The target was an acyl carrier protein from Marinoscillum sp., with the sequence: MITTAEIESLIKEMISKETGIRLTDMSSQSSFHQLGLDSVNSLFLLGDLEDALNLDIDPLSLYDNPTIESFSAYINDLQNARI

The starting antibody Fv, its heavy chain (HC) and light chain (LC) each numbered sequentially, was: VH: QVQLPESGPRLVKPSETLSLTCSVSGESNPSSDYIITWIRQHPGKGLEWIGNIDQSGSTKYSPSLKTRLTISIDTSKNQFYLRLNSATAADTAVYYCARSPHRPSSSFLNAIIMTVWGQGTTVTVSS VL: DIVMTQSPLSLPVTPGEPASISCRSSQSVVEIKGYNFLDWYLQKPGQSPQLLIYLASWRYSGVPDRFSGSGSGTYFTLKISRVEAEDVGVYYCMQSTEDTITFGQGTKVEIK

Backbone model:
Amino acid sequence: MITTAEIESLIKEMISKETGIRLTDMSSQSSFHQLGLDSVNSLFLLGDLEDALNLDIDPLSLYDNPTIESFSAYINDLQNARI
Amino acid sequence: QVQLPESGPRLVKPSETLSLTCSVSGESNPSSDYIITWIRQHPGKGLEWIGNIDQSGSTKYSPSLKTRLTISIDTSKNQFYLRLNSATAADTAVYYCARSPHRPSSSFLNAIIMTVWGQGTTVTVSS
Amino acid sequence: DIVMTQSPLSLPVTPGEPASISCRSSQSVVEIKGYNFLDWYLQKPGQSPQLLIYLASWRYSGVPDRFSGSGSGTYFTLKISRVEAEDVGVYYCMQSTEDTITFGQGTKVEIK
């Protein structure tokens, strides 16, 4: 189980790997829309995150939690609900 | 709670323009983008896609209706409009609007997941 | 254009028994990372359609867990493990692509 801050770092790394966006161009307040994440990138992000954290992630949750910080908090809550 | 009442004249004469409005209310997340999709259902029949529009005004139209169809938006009113020119009896249907989360477009891909539907409005095209 | 074909078109059921509806597409439905762009809607008598299953297998909020979806490529299934009286209505599968949305013709589920 990892912290919300560690989840944020993981998400930023995955976005950078998938899209080429530099880590220095992202903050916790960055929205996935502002970063230009398209439908393809979004589903790749979700799939990679599911594999890394062994979670099942609702693909609509990205729209309910549209920033790196809000989505990381959601993932942390999802991770904790398994305990 | 998001609501999508459809409104407009219930009776349209042949050759005239069918005009409907979808009013979006109850949105609590100001940063969310969405797509409005128009669907119709002929009496006793299944669902037929008409077209959709995003908040930038970008549209996609069913090929069978494209030549008569205009979908538009007034962002200041959160209202979405359907105009279907040269109406015939074949346009008699219940018309729905539905709302989907907007996904940033790629060159090939929009998953349209209609999570909220209006109650529908019946339009009769009759002489 | 993609054609979506549902089977059966009419499905009389006994409450408490399972039900299964299939949806076949004329070409592969779009898929990314196992997310298939195939959805299921239910239209109860006198009501607007409502979302049941999205991206082939995800239940929408408030949908009972007796509903499940599966499939990939050109063949998809909606299952109801134990039909209840409130499940009557017309079930539609739907695919979406970059340019078009296509519904199946509908499966009418009713109590026999």
């Amino acid at each position: 189980m990892i912290t919300t801050a560690e989840i944020e770092s993981l998400i930023k790394e995955m976005i950078s790997k998938e899209t080429g966006i530099r880590l220095t161009d992202m903050s916790s307040q960055s929205s996935f829309h502002q970063l230009g994440l398209d439908s393809v990138n979004s589903l790749f992000l979700l799939g990679d995150l599911e594999d890394a954290l062994n979670l099942d992630i609702d693909p609509l949750s990205l729209y309910d939690n549209p920033t790196i910080e809000s989505f990381s908090a959601y993932i942390n809550d999802l991770q904790n609900a398994r305990i | 709670q998001v609501q999508l009442p459809e409104s407009g004249p219930r009776l349209v004469k042949p050759s005239e323009t069918l005009s409907l409005t979808c009013s979006v209310s109850g949105e609590s997340n100001p940063s969310s983008d969405y797509i409005i999709t128009w669907i119709r259902q002929h009496p006793g029949k299944g669902l037929e896609w008409i077209g959709n529009i995003d908040q930038s005004g970008s549209t996609k139209y069913s090929p069978s209706l494209k030549t008569r169809l205009t979908i538009s938006i007034d962002t200041s009113k959160n209202q979405f409009y359907l105009r279907l020119n040269s109406a015939t009896a074949a346009d008699t249907a219940v018309y729905y609007c539905a709302r989907s989360p907007h996904r940033p477009s790629s060159s090939f891909l929009n998953a349209i997941i209609m999570t909220v539907w209006g109650q529908g409005t019946t339009v009769t095209v009759s002489s | 254009d993609i054609v979506m074909t549902q089977s059966p078109l009419s499905l009389p059921v006994t409450p408490g028994e399972p039900a299964s509806i299939s949806c076949r597409s004329s070409q592969s439905v779009v898929e990314i990372k196992g997310y298939n762009f195939l959805d299921w809607y239910l239209q109860k008598p006198g009501q607007s359609p409502q979302l049941l299953i999205y991206l082939a297998s995800w239940r929408y909020s408030g949908v009972p867990d007796r509903f499940s979806g599966s499939g990939s490529g050109t063949y998809f299934t909606l299952k109801i493990s134990r039909v209840e009286a409130e499940d009557v209505g017309v079930y539609y599968c739907m695919q979406s692509t970059e340019d078009t949305i296509t519904f199946g013709q509908g499966t009418k589920v009713e109590i026999k």

All structures and effects described here came from comparing computational predictions, and none was measured.

The first variant carried LC Y35H, in CDR-L1, where the tyrosine lay against target L43, L46 and P59 and hydrogen bonded to E50. The binder bearing this change was predicted to engage the target far less tightly than the starting design, which remained the parent sequence. The histidine retained only target L43, and new contacts from HC R103 to the target L62 backbone and from HC P104 to target H33 did not compensate. The smaller ring probably could not span the hydrophobic surface and reach the glutamate.

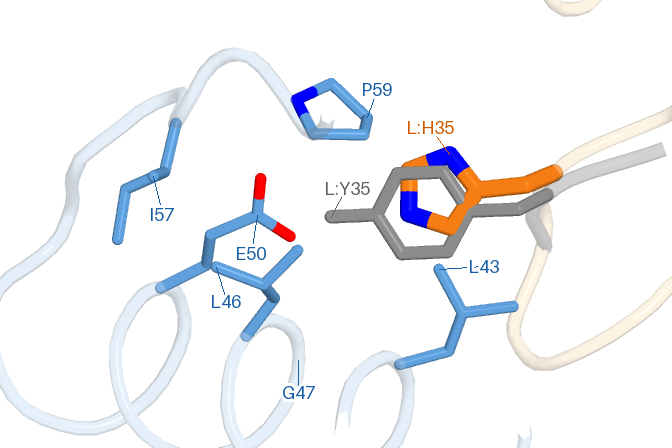
LC Y35H beside target L43, L46, E50 and P59, with the old side chain in gray, the new one in orange and target residues in blue. These views use one predicted model apiece and draw its polar contacts as dashes; the text follows the consensus of the predictions, so the two can differ.

LC K33F replaced a lysine in the same loop that rested on target F44 and G47 and formed a salt bridge with D48. In silico, affinity declined steeply relative to the parent sequence. No reliable pose emerged, so the cause could only be inferred, but a phenyl ring has no charge with which to pair with the aspartate.

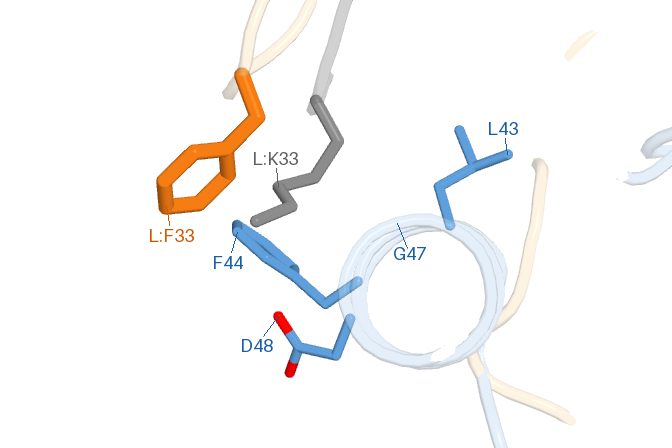
LC K33F laid onto the parent pose, near target L43, F44, G47 and D48.

LC I32V + Y35G + Y54H altered the tyrosine at 35 together with I32, which contacted target V40, L43 and F44, and the framework residue Y54, which hydrogen bonded to target D58 and lay against P59 and L60. The predicted binding outlook was strongly negative. The complex could not be modelled with confidence. Every side chain had become smaller, plausibly removing hydrophobic packing, but their effects could not be separated.

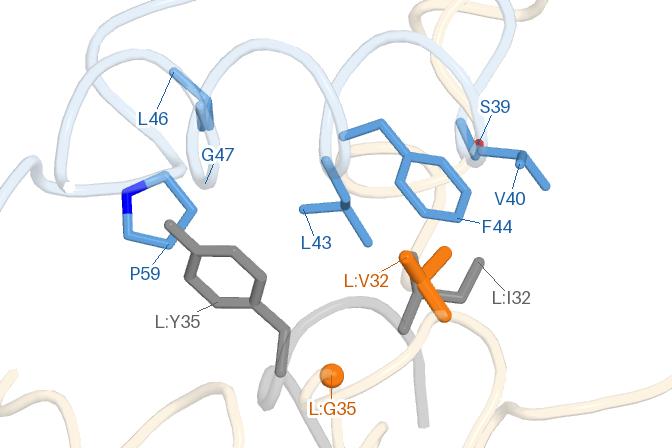
LC Y35G and I32V laid onto the parent pose, with target V40, L43, F44, L46 and P59.

HC P104K + HC S105H + LC I32F changed CDR-H3 residues that only grazed target D38, along with the isoleucine on target V40, L43 and F44. The model estimated that the combination greatly diminished binding. It gave no dependable placement for the binder. Loss of the proline's conformational restraint and crowding by the phenylalanine were both possible causes.

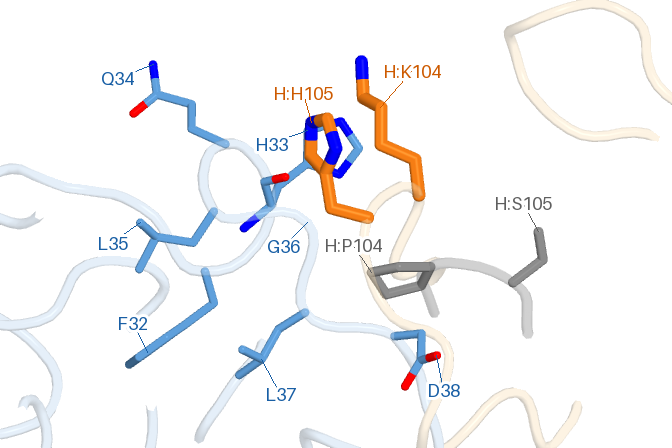
HC S105H and P104K laid onto the parent pose, alongside target F32 through D38.

In HC P104H + LC K33Y + LC Y60L, the original proline had lain at the edge of target D38, the lysine had paired with target D48, and the CDR-L2 tyrosine had covered target L60. The model expected binding to fall sharply. The pose was too uncertain to interpret, although removal of the salt bridge may have contributed.

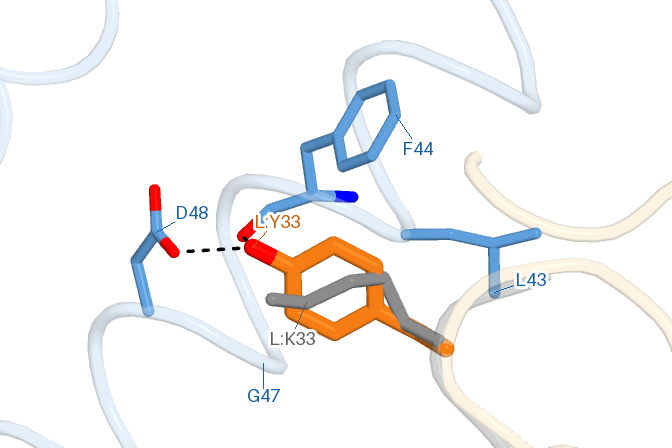
LC K33Y with target L43, F44, G47 and D48.

LC S57R changed a CDR-L2 serine that had no consistent contact with the target. The modelled complex suggested tighter binding, and this variant became the parent sequence. The arginine formed a salt bridge with target D56, a loop residue already contacted by the neighbouring LC W58. Its length and positive charge apparently let it engage a carboxylate beyond the serine's reach.

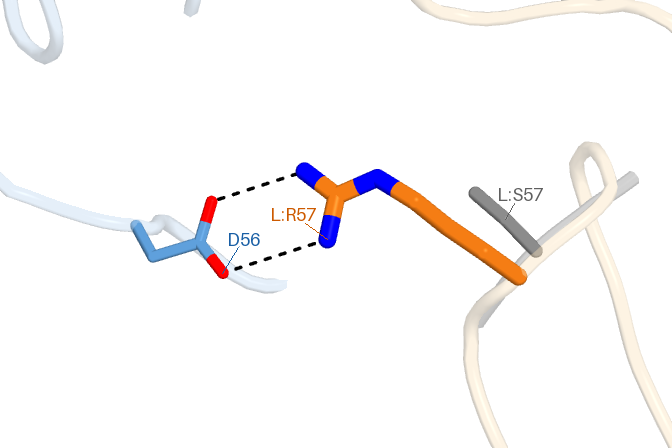
LC S57R with target D56.

HC D33S + HC R103H + LC R57S removed the arginine paired with target D56, and also replaced a CDR-H1 aspartate that now only brushed target H33 and a CDR-H3 arginine lying on target D38 and Y63. This binder was predicted to engage the target less tightly than the parent sequence. Neither serine made a lasting contact, whereas HC H103 met target L37, D38 and Y63 and hydrogen bonded to S42. Given the preceding result, the lost salt bridge probably contributed to the decline, and the histidine's own effect remained unknown.

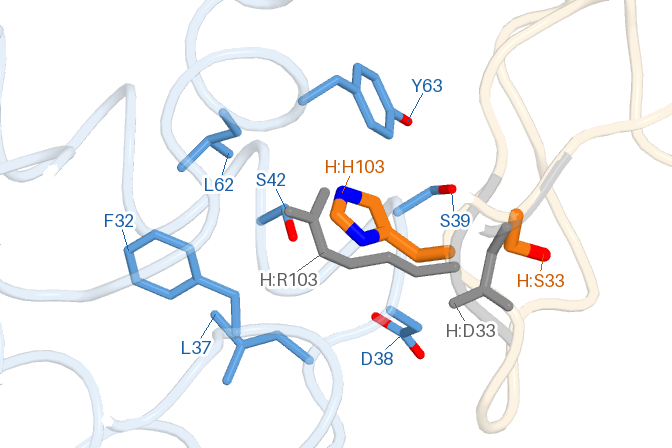
HC R103H and D33S with target L37, D38, S42, L62 and Y63.

LC K33Y was then made alone, at a lysine that in the current parent sequence lay on target F44 and G47 and bridged to D48 and D51. Computed affinity dropped far below that of the parent. The tyrosine settled against target V40, L43 and F44, while LC I32 lost target V40 and LC Y35 lost a hydrogen bond to the target I57 backbone. Together with LC K33F, this suggested that aromatic packing could not substitute for charge pairing with the acidic helix.

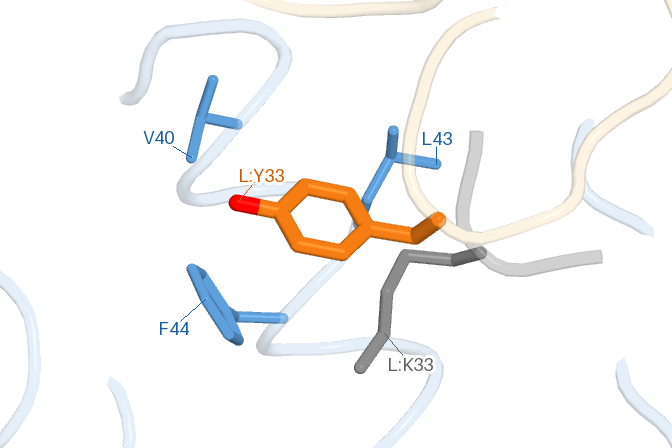
LC K33Y with target V40, L43 and F44, the old binder laid onto the new pose.

HC S106R + HC S107D + LC Y35D introduced charges in place of serines that skirted target D38 (S107 also skirted V40) and of the tyrosine engaging target L43, L46, P59, E50 and the I57 backbone. The computed outlook for binding was markedly unfavourable. Neither new HC residue held a contact, and LC D35 kept only target L43. HC F108 gained target V40, but LC Y54 lost target P59. A likely cause was the exchange of the tyrosine ring for a short acid that target E50 could repel.

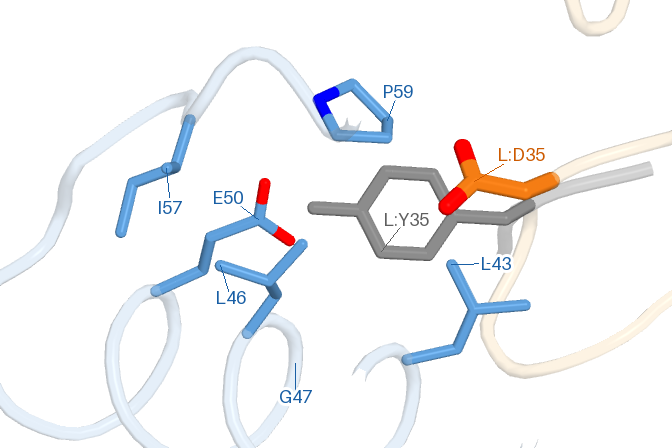
LC Y35D with target L43, L46, E50, I57 and P59.

HC S105T + HC S107K + LC I32E replaced a serine then hydrogen bonded to and packed against target D38, the peripheral serine at 107, and the isoleucine on target V40, L43 and F44. The model estimated that these changes diminished binding. The binder adopted a different pose, in which HC T105 and LC E32 had no stable partners and HC K107 only approached target D51. A carboxylate was presumably ill suited to the isoleucine's nonpolar patch, although the shift made attribution uncertain.

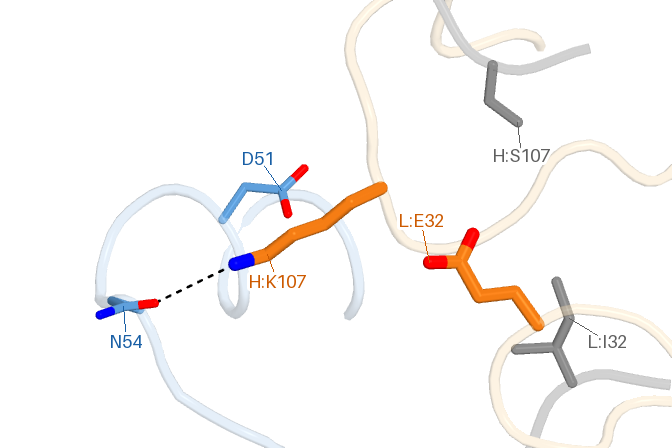
LC I32E and HC S107K with target D51 and N54, the old binder laid onto the new pose.

HC T115M + LC K33I + LC Y35W involved a CDR-H3 threonine in marginal contact with target L60, the lysine paired with target D48 and D51, and the tyrosine bonded to target E50. Binding was expected to fall substantially. No trustworthy pose was available to explain this. On chemical grounds, isoleucine could not preserve the salt bridges, and tryptophan was bulkier than tyrosine and lacked its hydroxyl.

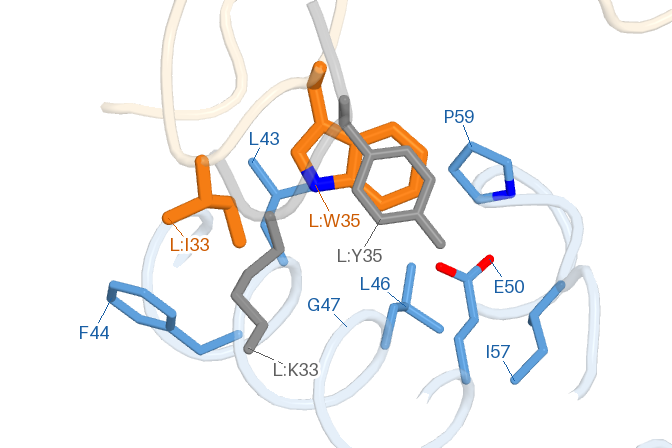
LC Y35W and K33I with target L43, F44, L46, G47, E50 and P59.

HC R103F exchanged the CDR-H3 arginine that lay on target D38 and Y63. The modelled complex pointed to tighter binding, and the change joined LC S57R in the parent sequence. The phenylalanine kept those partners and added target F32, L37, S42 and L62, while HC S32 came against target Y63. This largely nonpolar site seemed to accommodate a rigid aromatic ring better than a flexible, charged side chain.

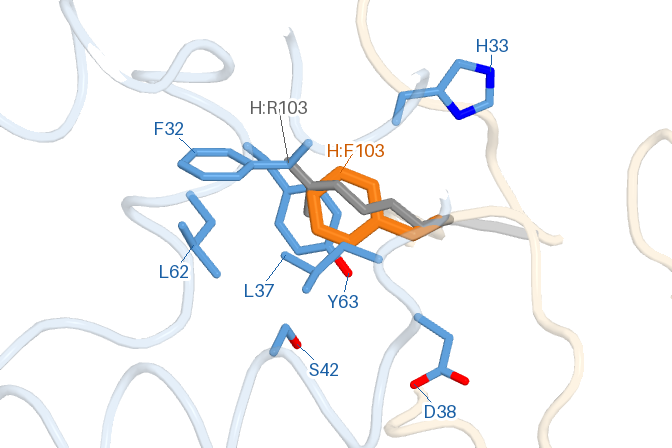
HC R103F among target F32, L37, D38, S42, L62 and Y63.

HC D33Y + HC N110D + LC K33R changed the aspartate at the fringe of target H33, a CDR-H3 asparagine hydrogen bonded to target S39, and the lysine bridging to target D48 and D51. The resulting binder was predicted to engage the target more tightly, and it became the parent sequence. HC Y33 packed against and hydrogen bonded to target H33, and HC D110 kept the bond to S39. LC R33 preserved the lysine's contacts while adding target L43 and a hydrogen bond to the G47 backbone. Meanwhile, HC S32 lost target Y63, HC F103 lost target F32, and LC Y35 lost its bond to the target I57 backbone. The tyrosine and arginine both offered plausible gains, but neither change was isolated.

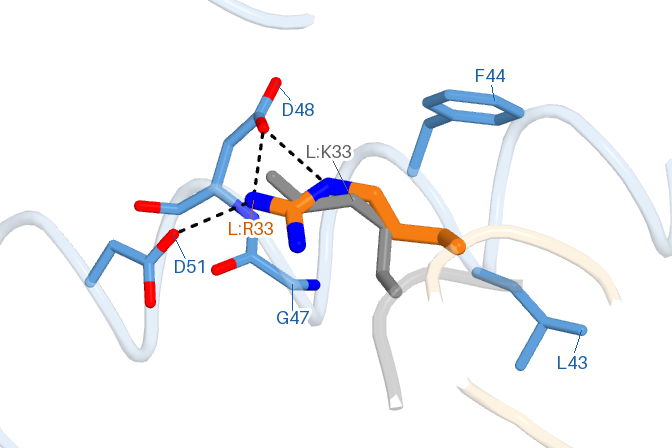
LC K33R with target L43, F44, G47, D48 and D51.

HC D110E lengthened the acidic side chain that hydrogen bonded to target S39. In silico, affinity was about on par with that of the parent sequence, which was retained. The glutamate lay against target S39 and hydrogen bonded to Y63 instead. HC F103 and the HC L109 backbone also gained contact with target S39, but F103 lost target L37 and L62, and HC Y33 lost its hydrogen bond to target H33. These gains and losses appeared to cancel.

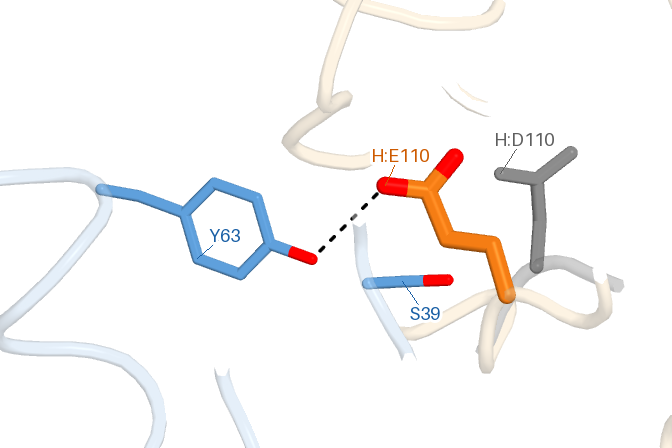
HC D110E with target S39 and Y63.

In HC P101L + HC H102L + LC W58H, the proline had rested on target Y63, the histidine had scarcely reached it, and the CDR-L2 tryptophan had stretched across target D56, I57, D58 and P59. The predicted binding outlook was negative. HC L101 still met target Y63, and the backbones of HC L102 and F103 hydrogen bonded to it, although F103 lost target L37. LC H58 retained only target P59, so reduced coverage of that stretch was a likely, though unseparated, cause.

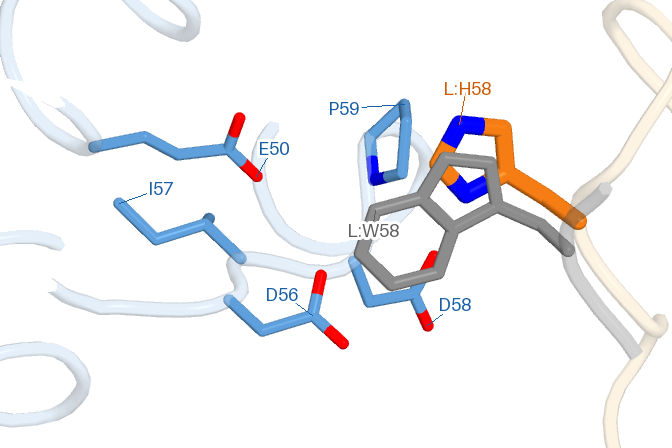
LC W58H with target E50, D56, I57, D58 and P59.

LC R33S + Y54W + Y60S replaced the arginine paired with target D48 and D51, the framework tyrosine bonded to target D58, and the tyrosine covering target L60. The model estimated a large loss of binding. LC S33 touched target F44 and bonded to the L43 backbone but formed no salt bridge. LC W54 stayed on target P59 and L60 without the bond to D58, and LC S60 made no persistent contact. HC F103 and I113 also lost target L62 and L60, respectively. The decline probably reflected combined polar and hydrophobic losses.

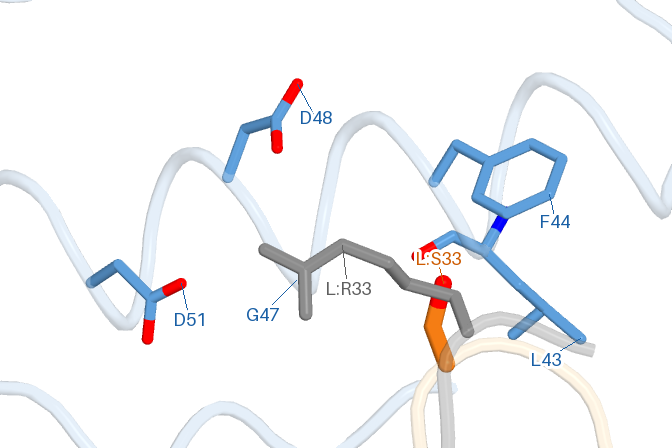
LC R33S with target L43, F44, G47, D48 and D51.

HC Y33R replaced the CDR-H1 tyrosine that packed against and hydrogen bonded to target H33. The model expected binding to fall, and the parent sequence was kept. The arginine found no steady partner, although HC S107 gained contact with target D38. This supported a contribution from the tyrosine, whose ring and hydroxyl probably suited the histidine better than a mobile cation did.

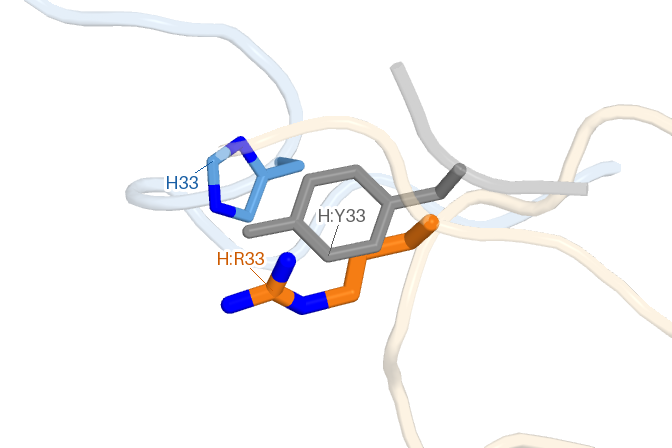
HC Y33R with target H33.

The best design overall thus carried HC D33Y + R103F + N110D and LC K33R + S57R. Its interface was modelled with confidence, and it was predicted to bind far better than the starting design. Its sequence was: VH: QVQLPESGPRLVKPSETLSLTCSVSGESNPSSYYIITWIRQHPGKGLEWIGNIDQSGSTKYSPSLKTRLTISIDTSKNQFYLRLNSATAADTAVYYCARSPHFPSSSFLDAIIMTVWGQGTTVTVSS VL: DIVMTQSPLSLPVTPGEPASISCRSSQSVVEIRGYNFLDWYLQKPGQSPQLLIYLARWRYSGVPDRFSGSGSGTYFTLKISRVEAEDVGVYYCMQSTEDTITFGQGTKVEIK

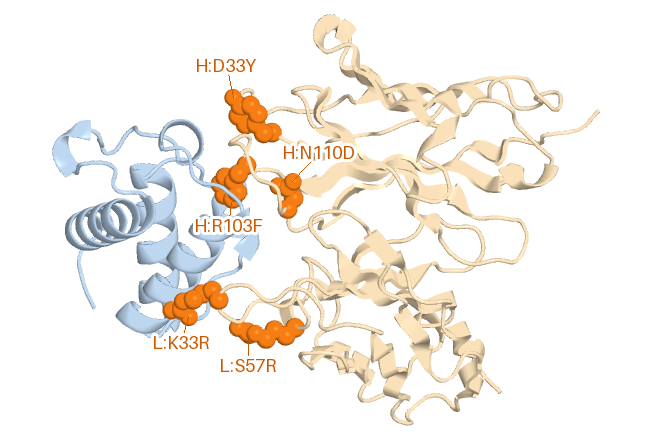
The whole final complex, with the target in pale blue, the binder in pale orange and the side chains that differ from the start as orange spheres.

Taken together, the predictions favoured a binder that covered the target's hydrophobic surface and met the adjoining acids with positive charge. In CDR-L1, this meant a long basic residue at LC 33 for target D48 and D51, and tyrosine at LC 35 for target L43, L46, P59 and E50. They also favoured arginine at LC 57 for target D56, phenylalanine at HC 103 among target L37, L62 and Y63, and tyrosine at HC 33 against target H33. Either aspartate or glutamate was accepted at HC 110, beside target S39. Combined changes gave less direct support for keeping LC I32 on the nonpolar patch at target V40, L43 and F44, and the aromatic LC Y54, W58 and Y60 along target D56 to L60.

The predictions argued most clearly against aromatic residues at LC 33, and every variant that removed the charge there or replaced LC Y35 was expected to bind far more weakly. They also disfavoured arginine at HC 33 and, more tentatively, an acid at LC 32 or smaller side chains in place of the CDR-L2 aromatics.